The target is the antiterminator LoaP from Clostridium, or possibly one domain of it: MEMDKWYVLHVNTGCEDDVEKVLKRDIPEIEVRVFKREMMERKKNADFSKWQRVLRLLYPGYVFIYGELNTDVYYGIKNTPNVIRILGKNDVGGVPYPVPDYEMERILQFAGNNDTIEISKAVMKNNKIKIISGALCGMERFITKVDKRKGRVKVKFYLYDKPKEIEFCVDLKEP

The starting design is a 63-residue minibinder: HETPAQKRQRLLREAQRLYRTFKREQKGLGNPAVGNPPALVAEFIAFLRSQGKDDLADVFAAR

In silico complex, binder last:
């Protein structure tokens, strides 16, 4: 029985894309993903400020892998520059442990087959947000906070039983 | 119904499982490659094409 599972690598911050590239080149038997979300942010310079679309990491310092963590894969990962460790349960002892399926299902519901979660279109109805289209569609029950002035929502995720609220931009439309 | 992106992911995962089996068989033949040298990857892709599995070969080569 093939036991393909999701694991998380802790990597040096800022090296996530580089580690992804190296793993995809050197360890072809695993799927490697670095999750990002599209944000609208106000950038300011000496002359003016403007709104820009930027990509922000969903989990800074983390690279996700899917496959069988056999001996060849394990040591291939450990020998990859900028990989600190493969995460385990409660981070005790450094023993790798797969991400619980329900936690990954939530992340994948937002990301789908893309590594970047695009800005969703939404409207406000009866003081409640409704997602018209995009990654957040059908996920309204997981939204913990809405900032309609900034067009931002917070969604609660779990990774190895640890909660994290992640902020997403939404494009609020007129009803 | 399966989108093109979902199909690509399914095929890629299948190809990756086959690659693991391919590697184990190579080691069993007394050819224990350390890691995944480009020649081994190329041999696997050629093997897939020889089996008429061009869709798997294409997604694996493009991964």
């Amino acid at each position: 029985m093939e036991m393909d599972k999701w694991y998380v690598l802790h990597v040096n911050t800022g090296c996530e894309d580089d580690v992804e590239k190296v793993l995809k080149r050197d360890i072809p038997e695993i799927e490697v993903r670095v999750f990002k979300r599209e944000m609208m942010e106000r950038k300011k310079n000496a002359d003016f400020s403007k709104w820009q679309r930027v990509l922000r990491l969903l989990y800074p310092g983390y690279v996700f892998i899917y496959g069988e963590l056999n001996t060849d894969v394990y040591y291939g990962i450990k020998n990859t520059p900028n990989v600190i460790r493969i995460l385990g349960k409660n981070d005790v002892g450094g023993v790798p442990y797969p991400v619980p399926d329900y936690e990954m299902e939530r992340i994948l519901q937002f990301a789908g087959n893309n590594d970047t979660i695009e800005i969703s279109k939404a409207v406000m109805k009866n003081n409640k947000i409704k997602i018209i289209s995009g990654a957040l569609c059908g996920m309204e029950r997981f939204i913990t906070k809405v900032d309609k002035r900034k067009g931002r929502v917070k969604v609660k995720f779990y990774l190895y039983d640890k909660p994290k609220e992640i902020e997403f931009c939404v494009d609020l439309k007129e009803p | 119904h399966e989108t093109p992106a979902q199909k690509r992911q399914r095929l890629l995962r299948e190809a990756q499982r086959l690659y693991r089996t391919f590697k184990r068989e190579q080691k069993g033949l007394g050819n224990p490659a350390v890691g995944n040298p480009p020649a081994l990857v190329a041999e696997f892709i050629a093997f897939l094409r020889s089996q008429g599995k061009d869709d798997l070969a294409d997604v694996f080569a493009a991964r």

Every structure here is predicted, and each effect on binding comes from a calculated score for the interface rather than from an experiment.

The binder lays its first helix across an acidic surface. Along that helix, A5 and Q9 meet target N113, R13 pairs with target E31, and Q16 hydrogen-bonds to the backbone of a target loop. Farther on, R20, K23 and K27 form salt bridges with a cluster made of target D4, E29, E68 and D72. Binder Y19, N36, F60 and R63 gather around the target's P28.

The first candidate combines R13V and Q16F and is strongly disfavored by the calculation. Valine cannot keep the salt bridge to target E31, and phenylalanine cannot hydrogen-bond to the backbone of target P28 and I30. No reliable complex is predicted, so the loss of polar contacts is an inferred cause, and either substitution could be responsible.

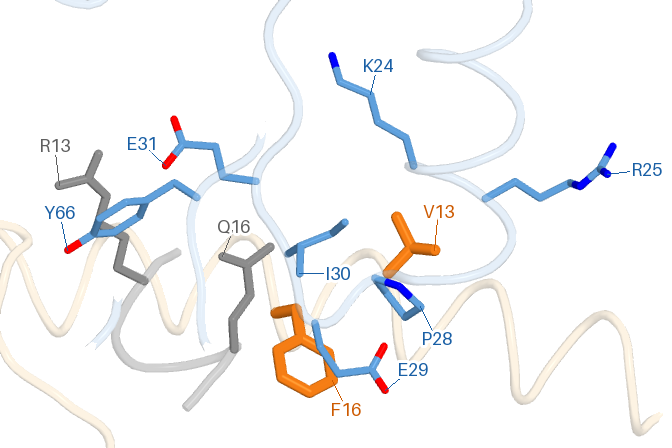
Binder Q16F and R13V near target P28, I30, E31 and Y66, with old side chains gray, new ones orange and target residues blue. The close-ups each come from a single predicted structure, whose polar contacts are dashed; the text goes by what most predictions agree on, which may be fewer bonds.

Pairing R20Q with F60L gives a design far inferior to the start by the score. Glutamine lacks the charge that pairs with target D4 and E68, while leucine offers target P28 less surface than the ring it replaces on the third helix. The binder's placement becomes uncertain, plausibly through either loss.

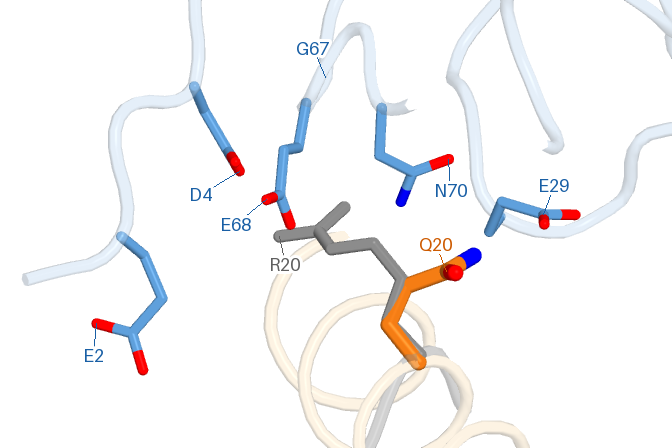
Binder R20Q, overlaid on the earlier pose, beside target D4, E29 and E68.

Next come Q16L and R63M, which the calculation also heavily disfavors. Leucine is close to glutamine in size but has no amide to offer the target backbone, and methionine alters the terminal residue that rests on target P28. With no dependable pose, the missing hydrogen bonds remain only a suspect.

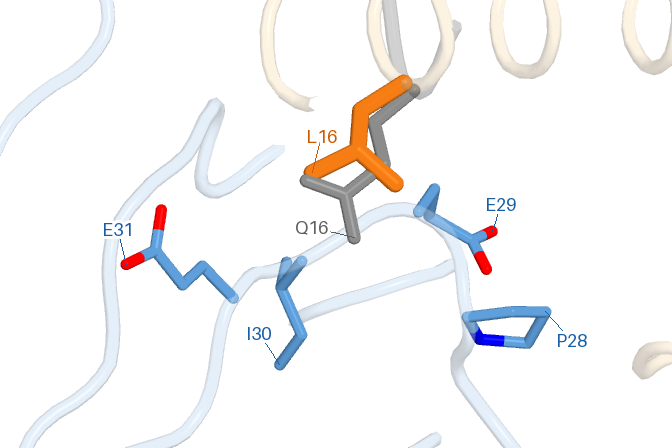
Binder Q16L beside target P28, E29, I30 and E31.

With R13K and Y19L, the result is much inferior by the score, and no clear binding mode emerges. Lysine keeps the charge facing target E31 but lacks arginine's flat end, which may suit target Y66. Leucine removes the ring lying against target P28 and E29.

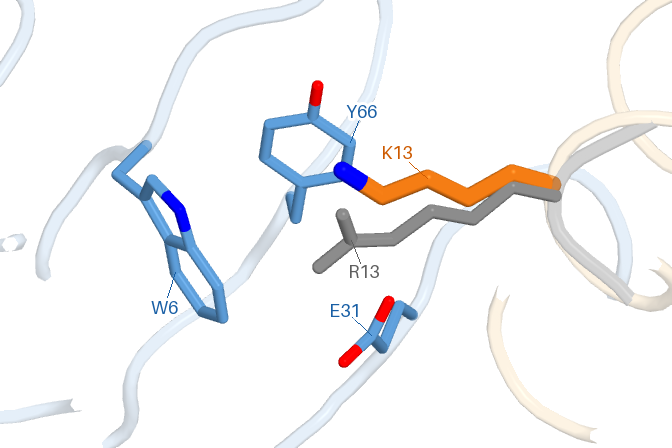
Binder R13K, superimposed on the earlier pose, near target W6, E31 and Y66.

A candidate carrying R13F and K23Y is sharply disfavored. Uncharged aromatics replace the binder's salt-bridge partners for target E31, E29 and D72. They probably complement these carboxylates poorly, though the prediction is too uncertain to show where they would sit.

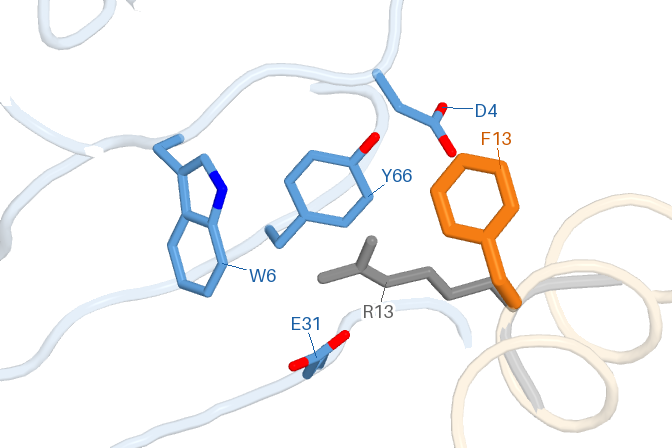
Binder R13F, placed on the earlier pose, near target D4, W6, E31 and Y66.

Substituting R13H and K27R together is favored by the calculation. Histidine hydrogen-bonds to target E31 and still leans on target Y66, so a salt bridge is evidently dispensable here. R27 retains the ionic link to target D72. Elsewhere, binder P37 and V41 gain contact with target D26 and P28 respectively, and binder R63 bonds to the backbone of target K24. Binder R20 and N36 lose their hydrogen bonds to the target backbone, and N36 leaves target P28. The gain cannot be assigned to either substitution, and both are carried forward in the best design so far.

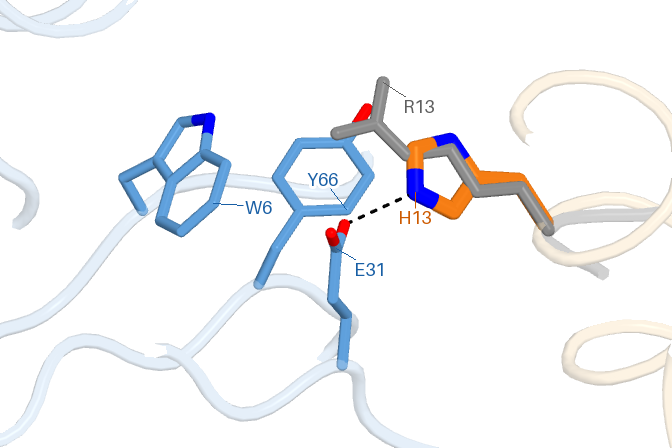
Binder R13H beside target W6, E31 and Y66.

Adding Q9T and P37V yields a candidate superior by the score to that design. Binder Q9 has by now only a glancing contact with the target, whereas the shorter threonine hydrogen-bonds to target N113. On the second helix, valine keeps proline's contact with target D26 and also reaches target P28, perhaps improving the nonpolar packing around that ring. Both substitutions join the best design so far.

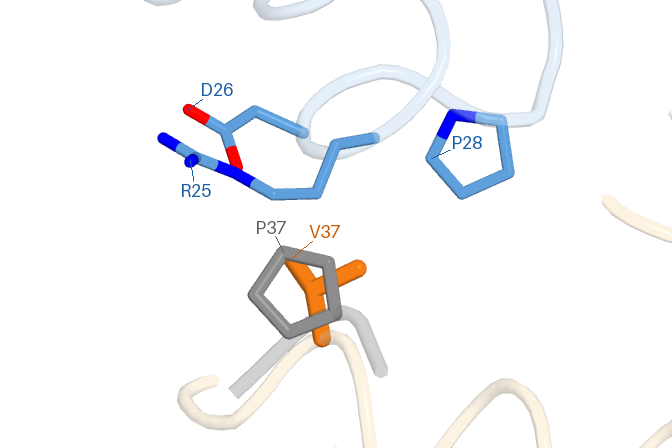
Binder P37V beside target R25, D26 and P28.

On this new background, R20N with K23Y is strongly disfavored. The original side chains form salt bridges with target D4, E68, E29 and D72, which neither neutral replacement can reproduce. The binder no longer docks convincingly, consistent with a need for positive charge here.

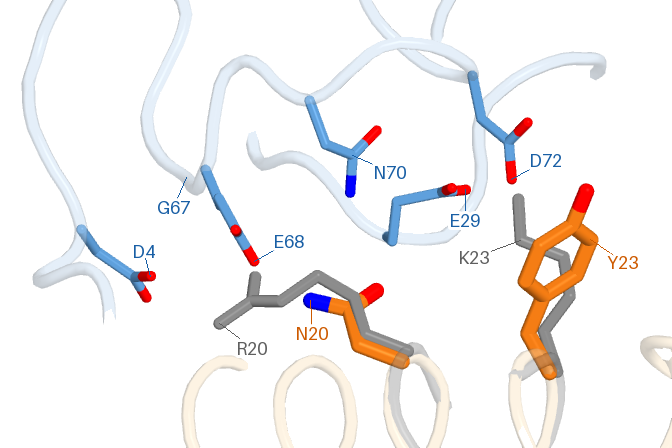
Binder R20N and K23Y, overlaid on the earlier pose, near target D4, E29, E68 and D72.

By the score, R17T plus K23E is far inferior to the best design so far. In that design, R17 on the first helix pairs with target D4. Threonine gives up this charge, and glutamate at position 23 would face the like charges of target E29 and D72. Repulsion is a reasonable guess, without a trustworthy structure to confirm it.

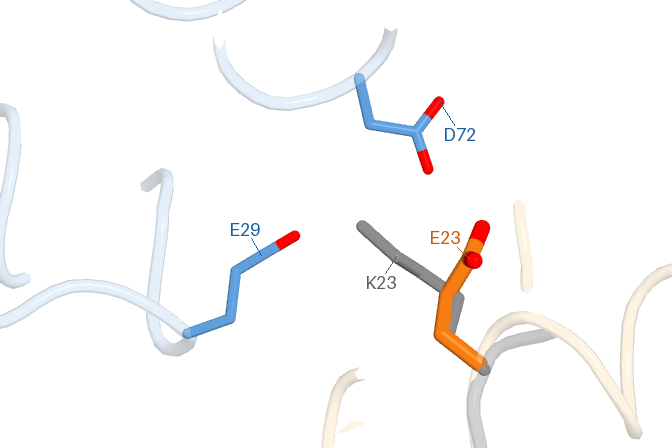
Binder K23E, set on the earlier pose, facing target E29 and D72.

The combination of Q16M and R20Y is heavily disfavored by the calculation and leaves the pose unresolved. Methionine cannot reproduce glutamine's bonds to the target backbone, and tyrosine puts a bulky neutral ring where arginine meets target D4 and E68. Added hydrophobic surface seems a poor exchange for these polar contacts.

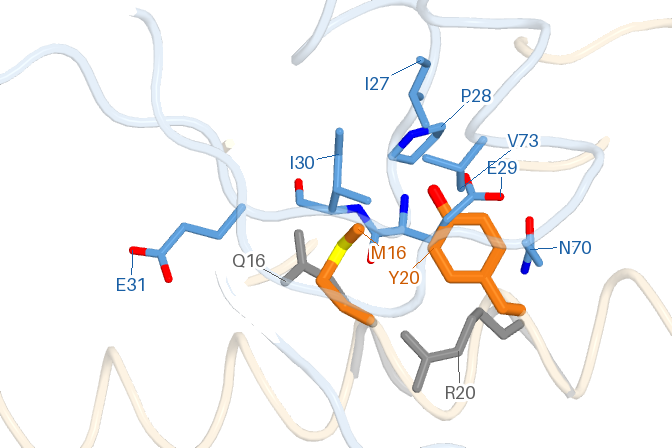
Binder R20Y and Q16M, superimposed on the earlier pose, near target P28, E29, I30 and N70.

Introducing R17A and Y19K makes the design much inferior by the score, again without a credible docking. Alanine drops the salt bridge to target D4. Lysine might in principle pair with target E29, but it sacrifices the aromatic face against target P28, so relocating a positive charge may cost contacts at both sites.

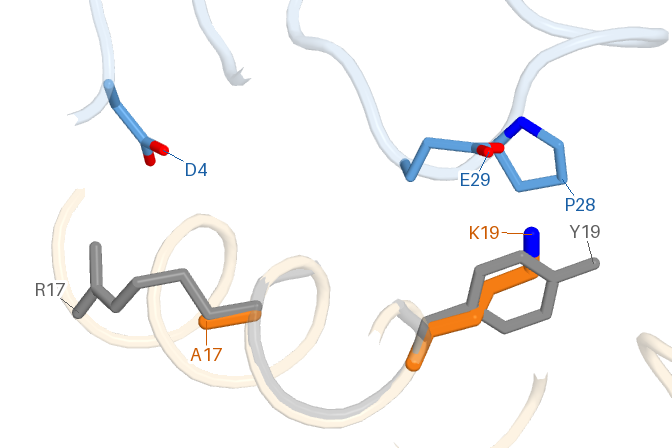
Binder Y19K and R17A, placed on the earlier pose, near target D4, P28 and E29.

The candidate with V37L and R63F is disfavored by a wide margin. Leucine still touches target D26 and P28, and phenylalanine lies against target K24 as well as P28. Binder R20 regains its bond to the backbone of target E29, but binder V41 loses contact with target P28. The new side chains may disturb the fit around the proline, although the contacts do not explain so large a drop.

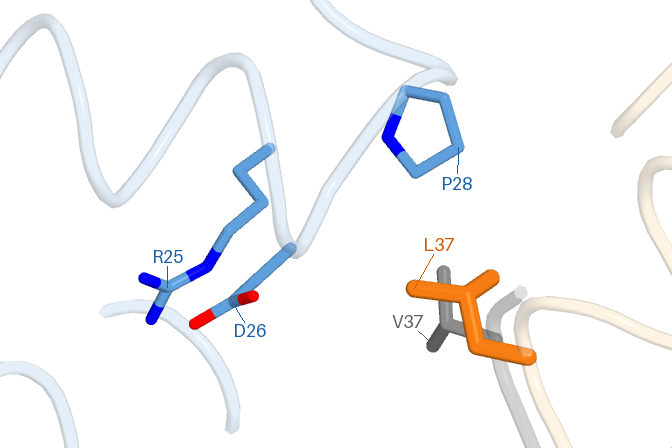
Binder V37L beside target R25, D26 and P28.

Y19M together with F60W proves far inferior by the score. Both new residues still meet target P28, and methionine also keeps target E29. Up the first helix, A5 loses target N113, T9 trades its hydrogen bond to that residue for simple packing, and H13 leaves target Y66, while Q16 and R20 gain contacts. Reshaping the cluster around the proline may shift the helix, so it pays to look beyond the substituted sites.

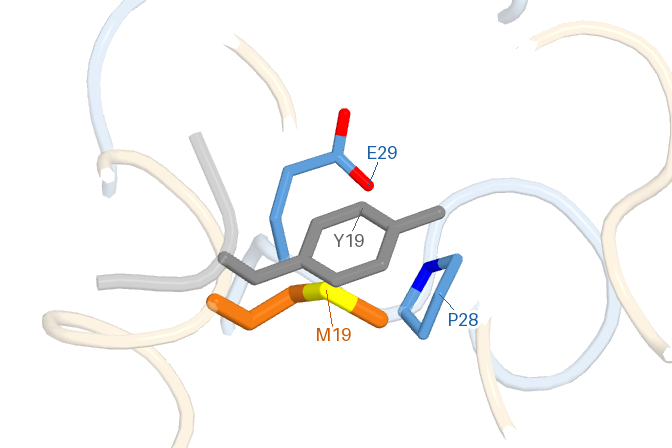
Binder Y19M against target P28 and E29.

When R20E accompanies F60L, the calculation strongly disfavors the result and finds no convincing pose. Glutamate would bring negative charge toward target D4 and E68, while leucine removes a ring from target P28. F60L has appeared only alongside a change at binder R20, so its own cost is unknown.

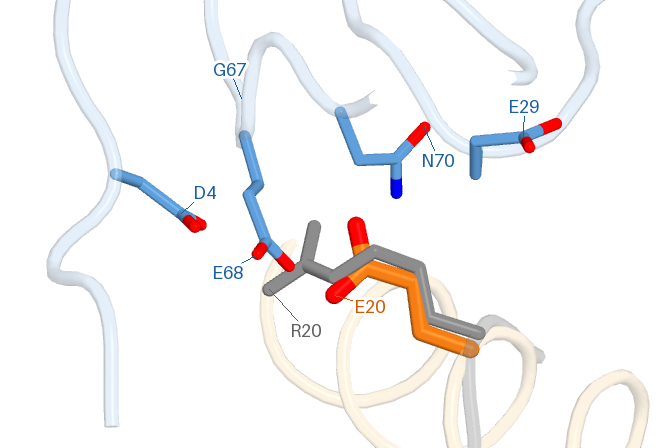
Binder R20E, overlaid on the earlier pose, near target D4, E29 and E68.

T9Q and H13R restore two starting residues, and the candidate is about level by the score with the best design so far. Glutamine hydrogen-bonds to target E31 and N113, and arginine recovers its salt bridge to target E31 while touching target Y66. The two pairs appear interchangeable here, which suggests that K27R and P37V matter more to the earlier gains, though neither is tested alone. T9 and H13 stay.

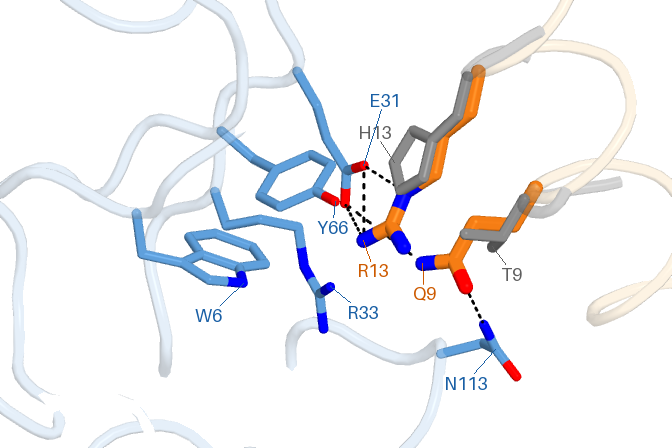
Binder H13R and T9Q near target E31, R33, Y66 and N113.

Q16N combined with R20D is greatly disfavored. Asparagine keeps the amide but may be too short to reach the backbone of target P28 and I30, and aspartate reverses the charge facing target D4 and E68. The modelled complex is too uncertain to support one explanation over the other.

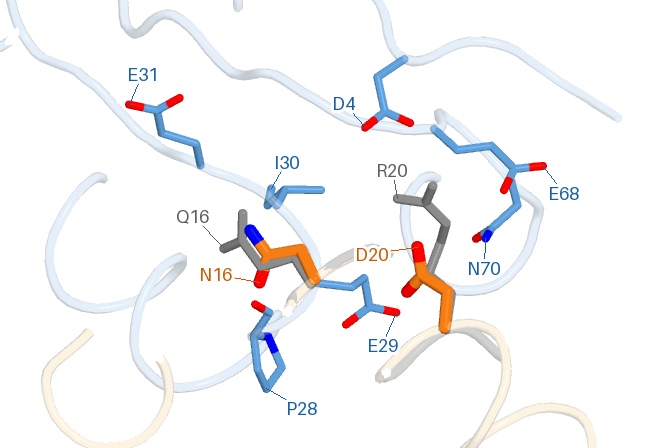
Binder R20D and Q16N, set on the earlier pose, near target D4, P28, I30 and E68.

The best design overall carries Q9T, R13H, K27R and P37V. It is far superior to the start by the score, and its interface is predicted with confidence: HETPAQKRTRLLHEAQRLYRTFKREQRGLGNPAVGNVPALVAEFIAFLRSQGKDDLADVFAAR

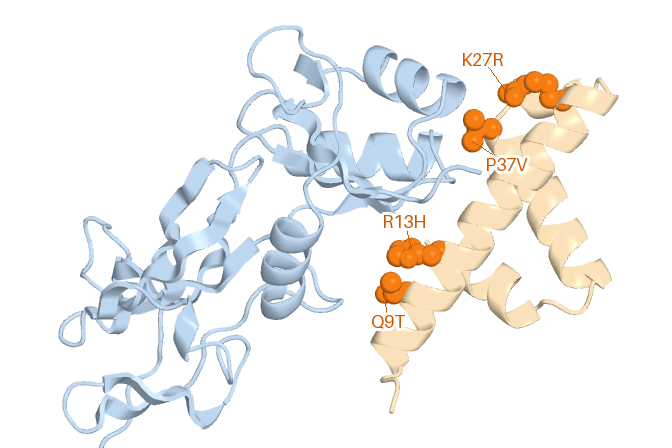
The final complex, with the target pale blue, the binder pale orange and the side chains changed by Q9T, R13H, K27R and P37V as orange spheres.

Against this target, the predictions favor a helix with long, positively charged side chains at binder positions 17, 20, 23 and 27, facing target D4, E68, E29 and D72, and with glutamine at 16 to bond to the target loop's backbone. Positions 9 and 13 suit polar partners for target N113 and E31, either threonine with histidine or glutamine with arginine. Around target P28, the preferred binder residues are aromatic Y19 and F60, compact V37 and V41, and the terminal R63.

The changes to avoid are neutralizing or reversing the charges that face the acidic cluster, placing hydrophobic residues at binder positions 13 or 16, and reshaping the group around the proline. Because every substitution is tested as part of a pair, these predicted preferences are firmer for each patch than for any single position.